A minibinder against Pseudomonas chemical-damaging agent resistance protein C

We start with a 90-residue minibinder that lays several strands and a long loop against its target, chemical-damaging agent resistance protein C from Pseudomonas. Everything here is computed: the structures are predictions, and each outcome comes from how a modelled interface ranks, with no laboratory measurement behind it.

The target sequence, which may be one domain of the protein, is MTATISLSKGQKIDLTKANPSLKKLKVGLRWAKRATGGVDFDLDASAILLNAEGKALSDKHFVFYGNPVSPDGAVKTHGDNRQGGAEGDAETITIDLDAVAADVHRIQFQITIHDAAAHNLTFGQVSNTGVRFIDEDTGEVSHTYDPSEDYSTETCVVLVEIYRHDGGWKINTINQGYASGLIGVLAQAGLTATA

The starting design is MLTVKELLEKLKAGEKKLDYDDYVFLSMTEYEEEGNTHYAINAKRADEDIFDAIIVRMNIEVSPDGKAKLTVLENGTQVTYDEDEEIDLN

A model of the two together, with the target as the first chain:
């Protein structure tokens, strides 16, 4: 029986060498909305598949509700899987680790507020932002990340990445909010998006 | 002493490594937002192997009047430098 590891910001830690049977990873992203005085808003989880330098391999390597499967078929978003995380996981993204193309070195995970600028919203209206790392085959949660920041001036938060290391995968907790939202996150990955 | 503007000019000139800092600069992407020009910059610590490195995320924001501000996002921590501040990345 292995205990669930609680991650700290800025941490690098093994994912697969201590768990060599892990083949299908589920990344559960969670949030709760605070009351906003009648404004209904949506949040979306997404992934970006990156080379070692942190640059997206193409615009199709941005995996989100409008592009739900990566080019290699390995990374898939399940944007309506509210039932899968019983504890408030809002969306999940699955990774078939052996199927990830060799030139993908990092996979980064973020949460964004849809149309944040139009509604004058930030993560100050969001609580309980967090991530779980789950073995899809067994349902076991190996790692959690529950950042303490409120991100009160930001509209997109990059929480974690996984990256290749010595034939396996490691987790890095990124913990970075972006006031420019998804536009800034995509530009950081070398992609240009319209506002 | 290296200012935000001096850093930006060196990066625009293609310098990948600065004499005074422990970073290797990997990429820069220019974009416009709300009237400001932004430079999204990826870097790594010079002593890290790229395949195990933490990507250091930087943004230089240039306002229409030409003032520049640097934000460095590393290890879950953000530091901001105004145009005239001395940059200390160590």
């Amino acid at each position: 029986m292995t205990a669930t590891i609680s991650l700290s910001k800025g941490q690098k830690i093994d994912l697969t060498k201590a768990n060599p049977s892990l083949k299908k990873l589920k990344v559960g992203l969670r949030w709760a909305k605070r009351a906003t005085g009648g404004v209904d808003f949506d949040l979306d989880a997404s992934a970006i598949l990156l080379n070692a330098e942190g640059k997206a391999l193409s615009d199709k390597h941005f995996v989100f509700y409008g592009n739900p499967v990566s080019p290699d078929g390995a990374v898939k978003t399940h944007g309506d899987n509210r039932q899968g995380g019983a504890e408030g996981d809002a969306e999940t993204i699955t990774i078939d680790l052996d199927a990830v193309a060799a030139d993908v070195h990092r996979i980064q995970f973020q949460i964004t507020i849809h149309d944040a600028a139009a509604h004058n919203l930030t993560f100050g209206q969001v609580s309980n932002t967090g991530v779980r790392f789950i073995d899809e085959d067994t349902g076991e949660v190996s790692h959690t990340y529950d950042p303490s920041e409120d991100y009160s001036t930001e509209t997109c938060v990059v929480l974690v990445e996984i990256y290749r290391h010595d034939g396996g995968w490691k987790i890095n907790t990124i913990n970075q909010g972006y006031a420019s939202g998804l536009i800034g996150v995509l530009a950081q990955a070398g992609l240009t998006a319209t506002a | 002493m290296l200012t935000v503007k001096e850093l930006l000019e060196k990066l625009k000139a293609g310098e990948k490594k600065l004499d005074y800092d422990d970073y290797v600069f990997l990429s820069m992407t220019e974009y416009e937002e709300e009237g400001n020009t932004h430079y999204a910059i990826n870097a790594k610590r010079a002593d890290e192997d790229i395949f195990d490195a933490i990507i250091v995320r930087m943004n230089i924001e240039v306002s229409p009047d030409g003032k520049a501000k640097l934000t460095v996002l590393e290890n879950g921590t953000q530091v901001t430098y105004d145009e005239d501040e001395e940059i200390d990345l160590n």

The binder's Thr29, Tyr31 and Ala40 rest on a target helix around Ala187, while its Asn42 and Arg57 meet the target's Gln188. The long loop, including binder residues 48 to 55, runs past the target's Lys12, Ala52, Glu53, His105 and Arg106. We compare each mutant with the incumbent, meaning the best design so far.

Our first mutant has alanine in place of Ile55, a binder loop residue that lies against the target's Glu53 and Arg106. It ranks far worse. The alanine only grazes the target's Lys12 and Arg106, and the binder's Asn42 loses its hydrogen bonds to the backbone of target Glu53 and Gly54. Charged side chains have hydrocarbon stems, and isoleucine probably supports this region by covering them.

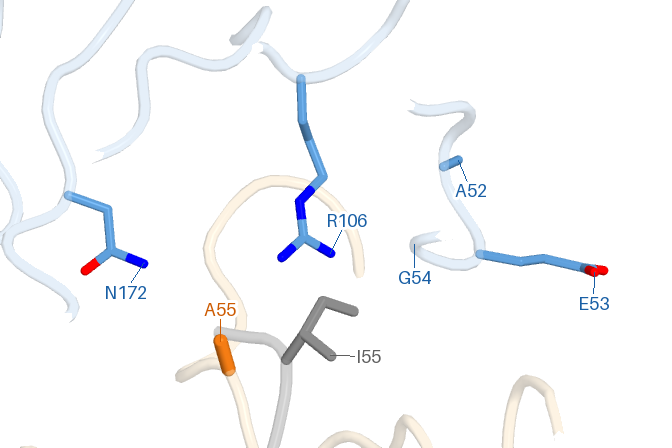
Alanine in place of binder Ile55 near target Glu53 and Arg106, with the old side chain gray, the new one orange and the target blue. In every panel, a dashed line is a polar contact in that particular model; only those that persist from model to model count as bonds in the text.

Next come glycine in place of Ala40 and valine in place of Ile50. Ala40, on the binder's second strand, touches the target's Ala187 and Gln188; Ile50, in the loop, touches the target's Ala52 and Glu53 and makes a backbone hydrogen bond to Arg106. The pair also ranks far worse. Glycine hardly reaches the helix, and valine lets go of Glu53. Each mutation removes a carbon, so looser packing is plausible, but we cannot divide the blame.

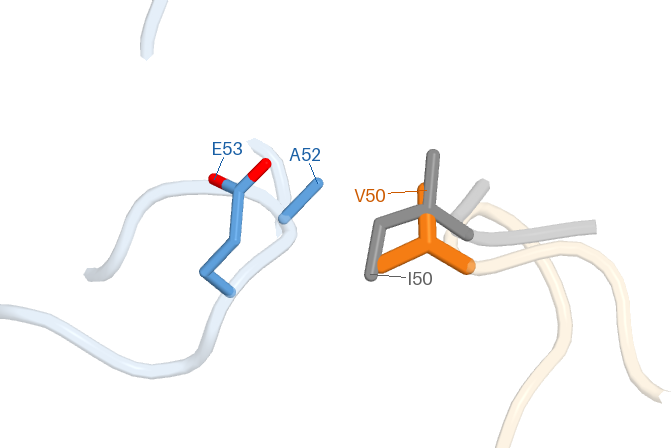
Valine in place of binder Ile50, beside target Ala52 and Glu53.

Now take lysine in place of Arg57. This third-strand arginine hydrogen-bonds to the target's Gln108 and leans on Ile174 and Gln188. The mutant ranks far worse, and the prediction cannot place it on the target with confidence. Keeping the positive charge is apparently not enough in this design, though we have no reliable contacts to tell us why.

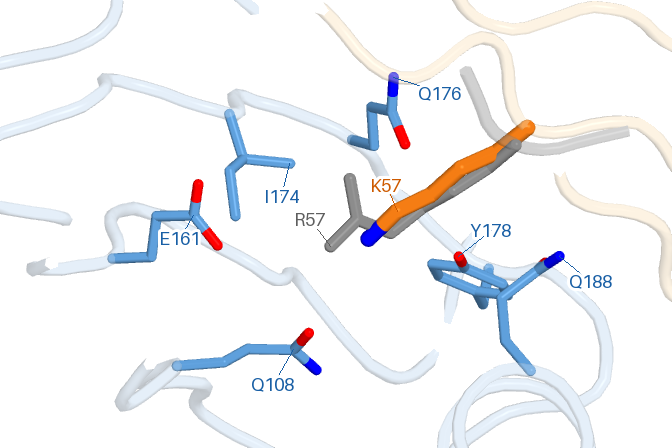
Lysine in place of binder Arg57, overlaid on the incumbent's pose near target Gln108, Ile174 and Gln188.

Then we have threonine in place of Asn42, a second-strand residue that hydrogen-bonds to the backbone of the target's Glu53, Gly54 and Gln188, and to the Gln188 side chain. Again the ranking is far worse, with no dependable binding arrangement predicted. Asparagine bridges a target loop and helix, and the shorter, branched threonine probably cannot span that gap.

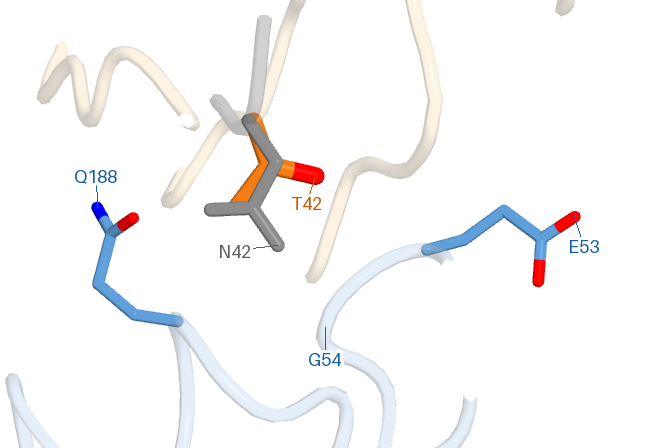
Threonine in place of binder Asn42, with target Glu53, Gly54 and Gln188.

Back in the loop, consider phenylalanine in place of Ile54, which rests on the target's Lys12. The ranking stays about level. The ring extends its contact to target Gly10, Gln11 and Asn172, while the binder's Asp52 loses its salt bridge to Lys12. There seems to be room here, but filling it brings no net benefit.

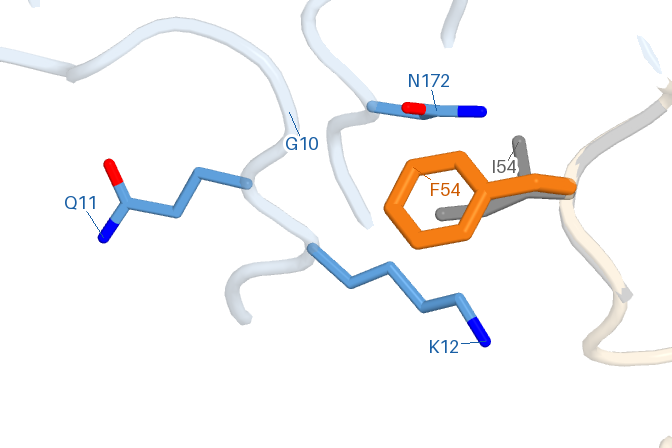
Phenylalanine in place of binder Ile54, with target Gly10, Gln11, Lys12 and Asn172.

On the first strand, we come to tryptophan in place of Glu33, which touches the target's Ser180. This mutant ranks better and becomes the incumbent. Tryptophan covers both Ala179 and Ser180, just ahead of the target helix. The glutamate had no salt bridge, so a largely nonpolar side chain likely suits this patch better than an unpaired charge does.

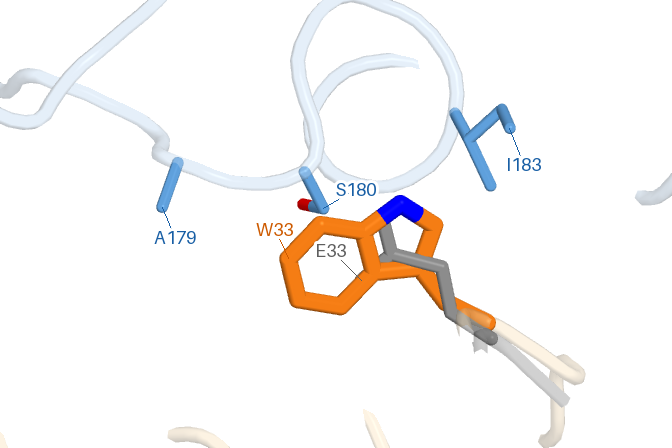
Tryptophan in place of binder Glu33, near target Ala179, Ser180 and Ile183.

With Trp33 carried forward, the next mutant has asparagine in place of Ala53 and methionine in place of Arg57. The binder's Ala53 makes a backbone hydrogen bond to target Arg106, and Arg57 has its contacts with Gln108, Ile174 and Gln188. Together they rank about the same. Asparagine keeps the backbone bond, which needs no particular side chain. Methionine retains only Gln188, while the binder's Asp52 and Ile54 settle against target Tyr163. So the bond to Gln108 can be spared, at least in this combination.

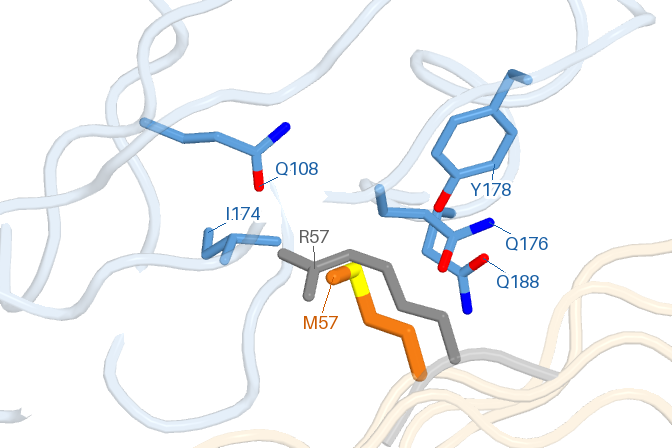
Methionine in place of binder Arg57, near target Gln108, Ile174 and Gln188.

Another pair puts isoleucine in place of Leu26 and alanine in place of Gly76. Leu26, on the first strand, touches the target's Glu53, and Gly76, in a loop, skims the target's Lys9, Ile174 and Asn175. There is no clear change in rank. Isoleucine preserves the Glu53 contact and alanine meets Lys9, so these modest changes of shape appear to be accommodated.

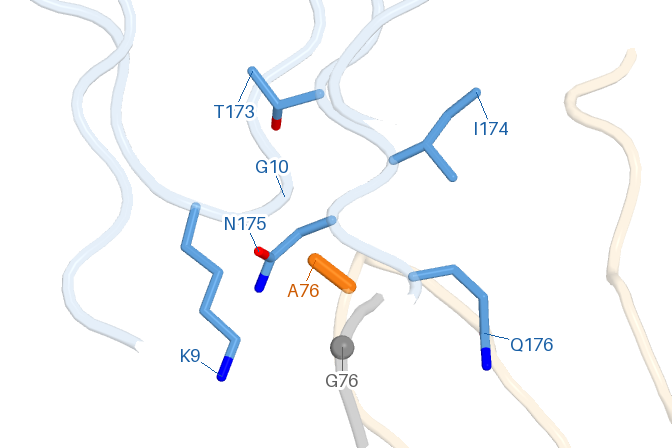
Alanine in place of binder Gly76, near target Lys9, Ile174 and Asn175.

What about leucine in place of Trp33, the residue covering the target's Ala179 and Ser180? It ranks on a par with the incumbent. Leucine touches only Ser180, which suggests that the earlier gain owes more to exchanging a charge for a nonpolar group than to reaching Ala179.

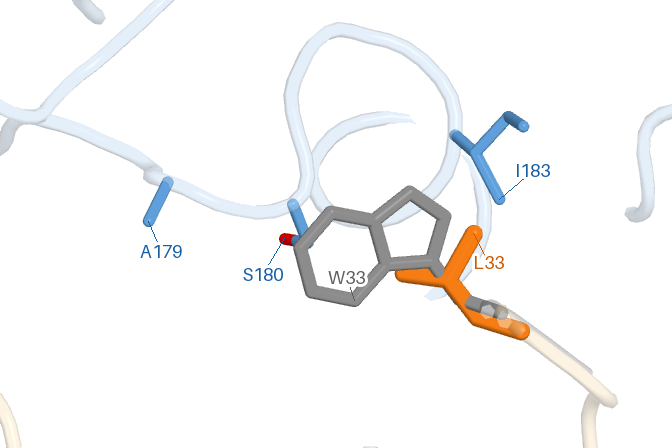
Leucine in place of binder Trp33, near target Ala179, Ser180 and Ile183.

We turn to phenylalanine in place of Ile50, the loop residue against the target's Ala52 and Glu53. The rank holds roughly steady. The ring stays on Ala52, but this position loses both Glu53 and the backbone bond to Arg106. Since valine also lost Glu53, that loss alone is unlikely to explain the earlier pair's fall. Suspicion shifts toward the glycine at binder position 40, although it is never tested alone.

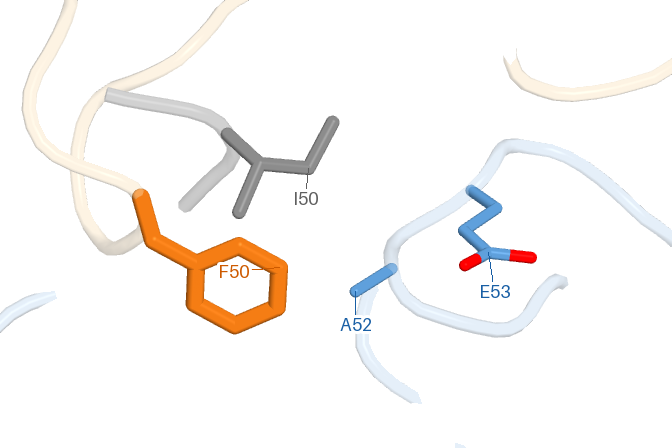
Phenylalanine in place of binder Ile50, beside target Ala52 and Glu53.

Next is aspartate in place of Ser27, a first-strand residue touching the target's Lys55. This too ranks about the same. Aspartate forms a salt bridge with Lys55, while the binder's Asp52 loses its own to Lys12 and the loop gives up some backbone hydrogen bonds. The gain and losses may cancel, or the new ion pair may simply be worth little in competition with water.

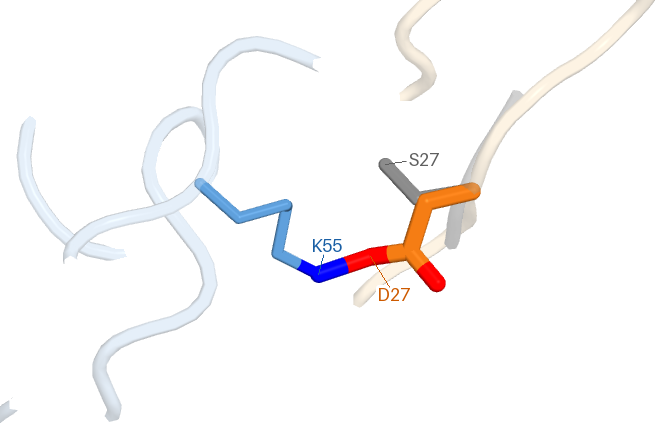
Aspartate in place of binder Ser27, next to target Lys55.

Now we combine arginine in place of Glu48 with lysine in place of Arg57. Glu48, in the loop, forms a salt bridge with the target's Lys12, and Arg57 still meets Gln108, Ile174 and Gln188. The mutant ranks level with the incumbent. Arg48 finds no lasting partner, so that salt bridge looks dispensable. Lys57 hydrogen-bonds to Gln108 and lies against Gln176 and Gln188. Recall that this same lysine ranked far worse in the starting design. Here it is accompanied by Trp33 and Arg48, and the contacts do not reveal what makes the difference.

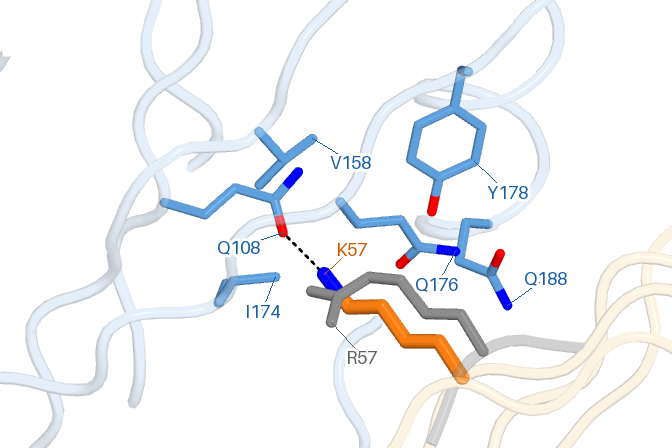
Lysine in place of binder Arg57, near target Gln108, Gln176 and Gln188.

The following mutant carries phenylalanine in place of Leu73 and isoleucine in place of Val79. Leu73, on the fourth strand, touches the target's Gln176; Val79, on the fifth, has no consistent contact with the target. The pair ranks better, and both mutations join Trp33 in the new incumbent. Phe73 stays on Gln176, and Ile79 remains away from the target. Elsewhere, the binder's Arg57 reaches Gln176, Tyr31 hydrogen-bonds to Ser180 and Ile54 meets Tyr163, while the loop loses some polar contacts with Lys12 and Arg106. A flat ring may suit the glutamine's amide, or isoleucine may steady the binder's fold; we cannot credit either alone.

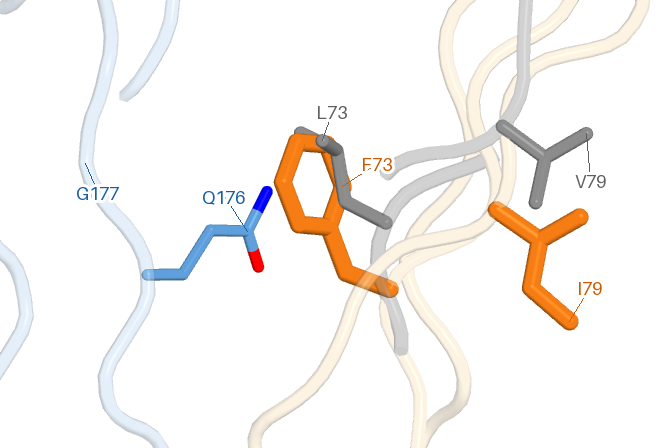
Phenylalanine in place of binder Leu73 and isoleucine in place of Val79, with target Gln176 and Gly177.

From there, take tyrosine in place of Phe73, the ring on the target's Gln176. The ranking is essentially unchanged. Tyrosine keeps that contact, and its hydroxyl finds no hydrogen-bond partner on the target, so it seems to add little. The binder's Met58 loses a backbone bond to Gln188 without evident cost.

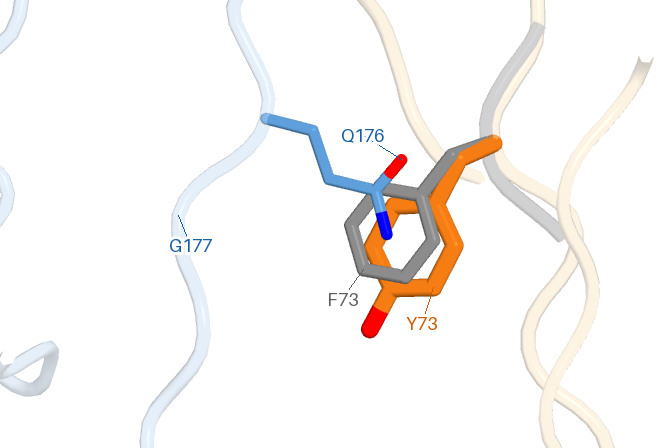
Tyrosine in place of binder Phe73, beside target Gln176 and Gly177.

We return to the first strand for phenylalanine in place of Trp33, over the target's Ala179 and Ser180. It ranks much like the incumbent. The smaller ring covers both residues, and the binder's Tyr31 also rests on Ser180. As with leucine, nonpolar character seems to count for more than size.

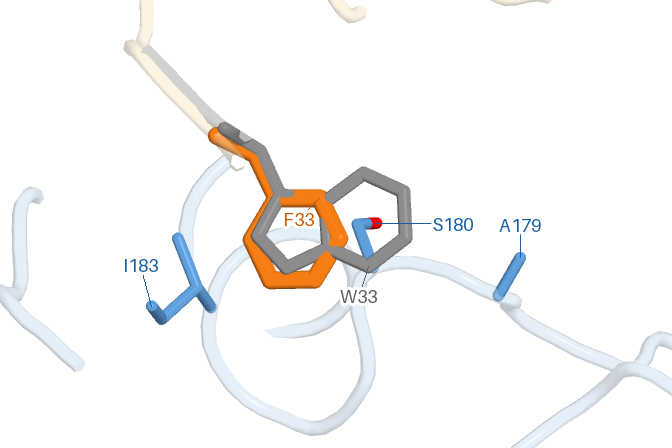
Phenylalanine in place of binder Trp33, near target Ala179, Ser180 and Ile183.

Then comes histidine in place of Phe73, again where the binder touches target Gln176. We see little difference in rank. Histidine contacts Ile174 and Gln176 and hydrogen-bonds to Gln176 and the backbone of Asn175. Those bonds may only repay the cost of taking a polar ring out of water. Each ring tried here does about equally well.

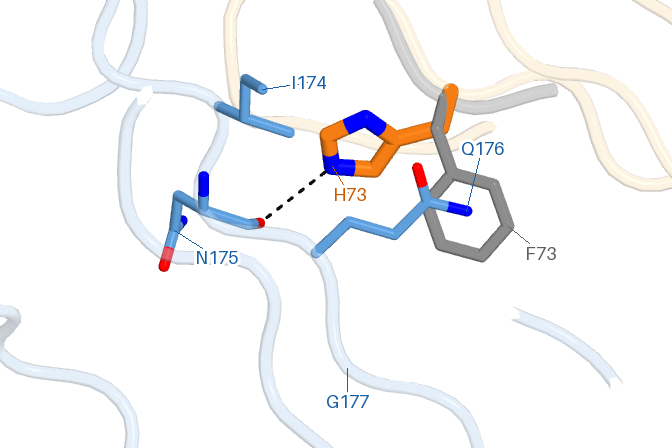
Histidine in place of binder Phe73, with target Ile174, Asn175 and Gln176.

Consider now asparagine in place of Glu32 together with histidine in place of Asn42. Glu32, on the first strand, only brushes the target's Ile183, whereas Asn42 bridges Glu53, Gly54 and Gln188. This mutant ranks worse. Asn32 stays marginal. His42 keeps bonds to the backbone of Glu53 and Gln188, but loses those to Gly54 and the Gln188 side chain. The binder's Leu26 parts from Glu53, and Thr29 and Ala40 lose interactions with Ala187, although the loop regains some polar contacts. The bulkier ring may be nudging the strands away, but a contribution from Asn32 cannot be excluded.

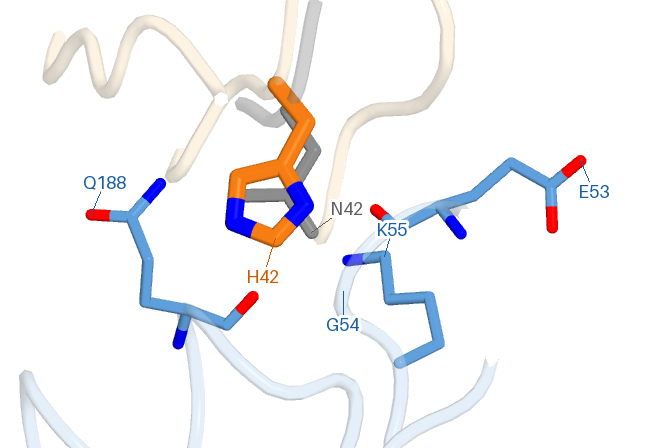
Histidine in place of binder Asn42, with target Glu53, Gly54 and Gln188.

We also have tryptophan in place of Ser27 with leucine in place of Arg57. Ser27 is now just within reach of the target's Lys55, while Arg57 bonds to Gln108 and lies along Ile174, Gln176 and Gln188. The result ranks far worse, and its position on the target is uncertain. Tryptophan might crowd the interface, or branched leucine might fit poorly where long, flexible side chains have sometimes served. Neither explanation can be singled out.

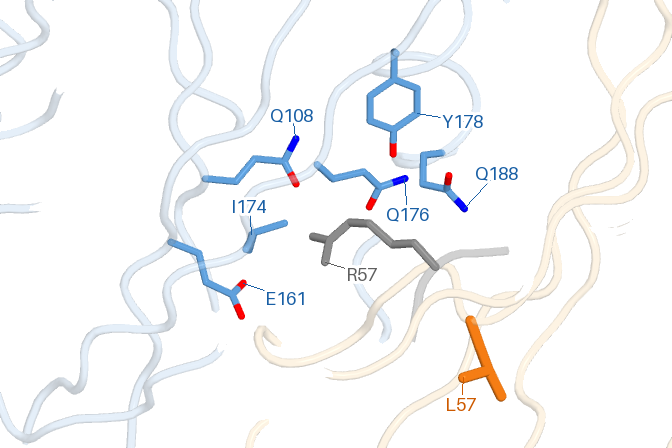
Leucine in place of binder Arg57, overlaid on the incumbent's pose near target Gln108, Ile174, Gln176 and Gln188.

The best design overall therefore has tryptophan in place of Glu33, phenylalanine in place of Leu73 and isoleucine in place of Val79. It ranks better than the start, and its interface is predicted with confidence.

Its sequence is MLTVKELLEKLKAGEKKLDYDDYVFLSMTEYEWEGNTHYAINAKRADEDIFDAIIVRMNIEVSPDGKAKLTVFENGTQITYDEDEEIDLN

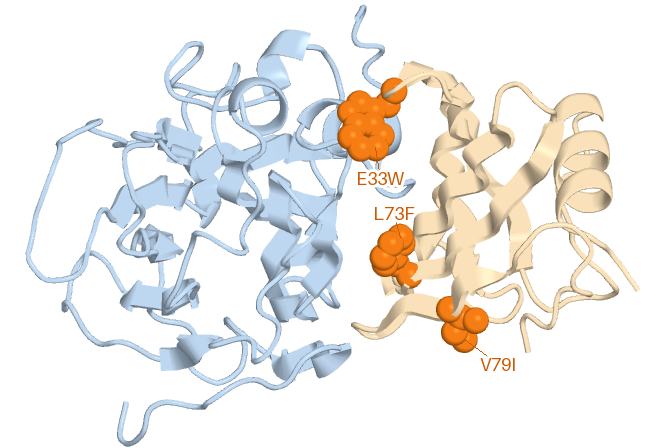
The whole final complex, with the target pale blue, the binder pale orange and the side chains that differ from the start as orange spheres.

So what does this target want? The predictions favor an asparagine at binder position 42, tying the target's Glu53 and Gly54 to Gln188, and a substantial nonpolar side chain such as isoleucine at position 55, against Glu53 and Arg106. They favor keeping the binder's Thr29, Tyr31 and Ala40 close to the target helix, though none is tested alone. At binder position 57, arginine is the safest choice, since lysine and methionine hold their rank only alongside other mutations.

Over the target's Ala179 and Ser180, the predictions prefer a nonpolar residue at binder position 33, with tryptophan, phenylalanine and leucine all serving. A ring at position 73 suits the target's Gln176, bearing in mind that its gain comes jointly with Ile79. They caution against alanine at binder position 55 and threonine at 42, and less certainly against histidine at 42, glycine at 40, and tryptophan at 27 paired with leucine at 57. Extra salt bridges or hydrogen bonds around the edges are not, by themselves, a reason to expect tighter binding.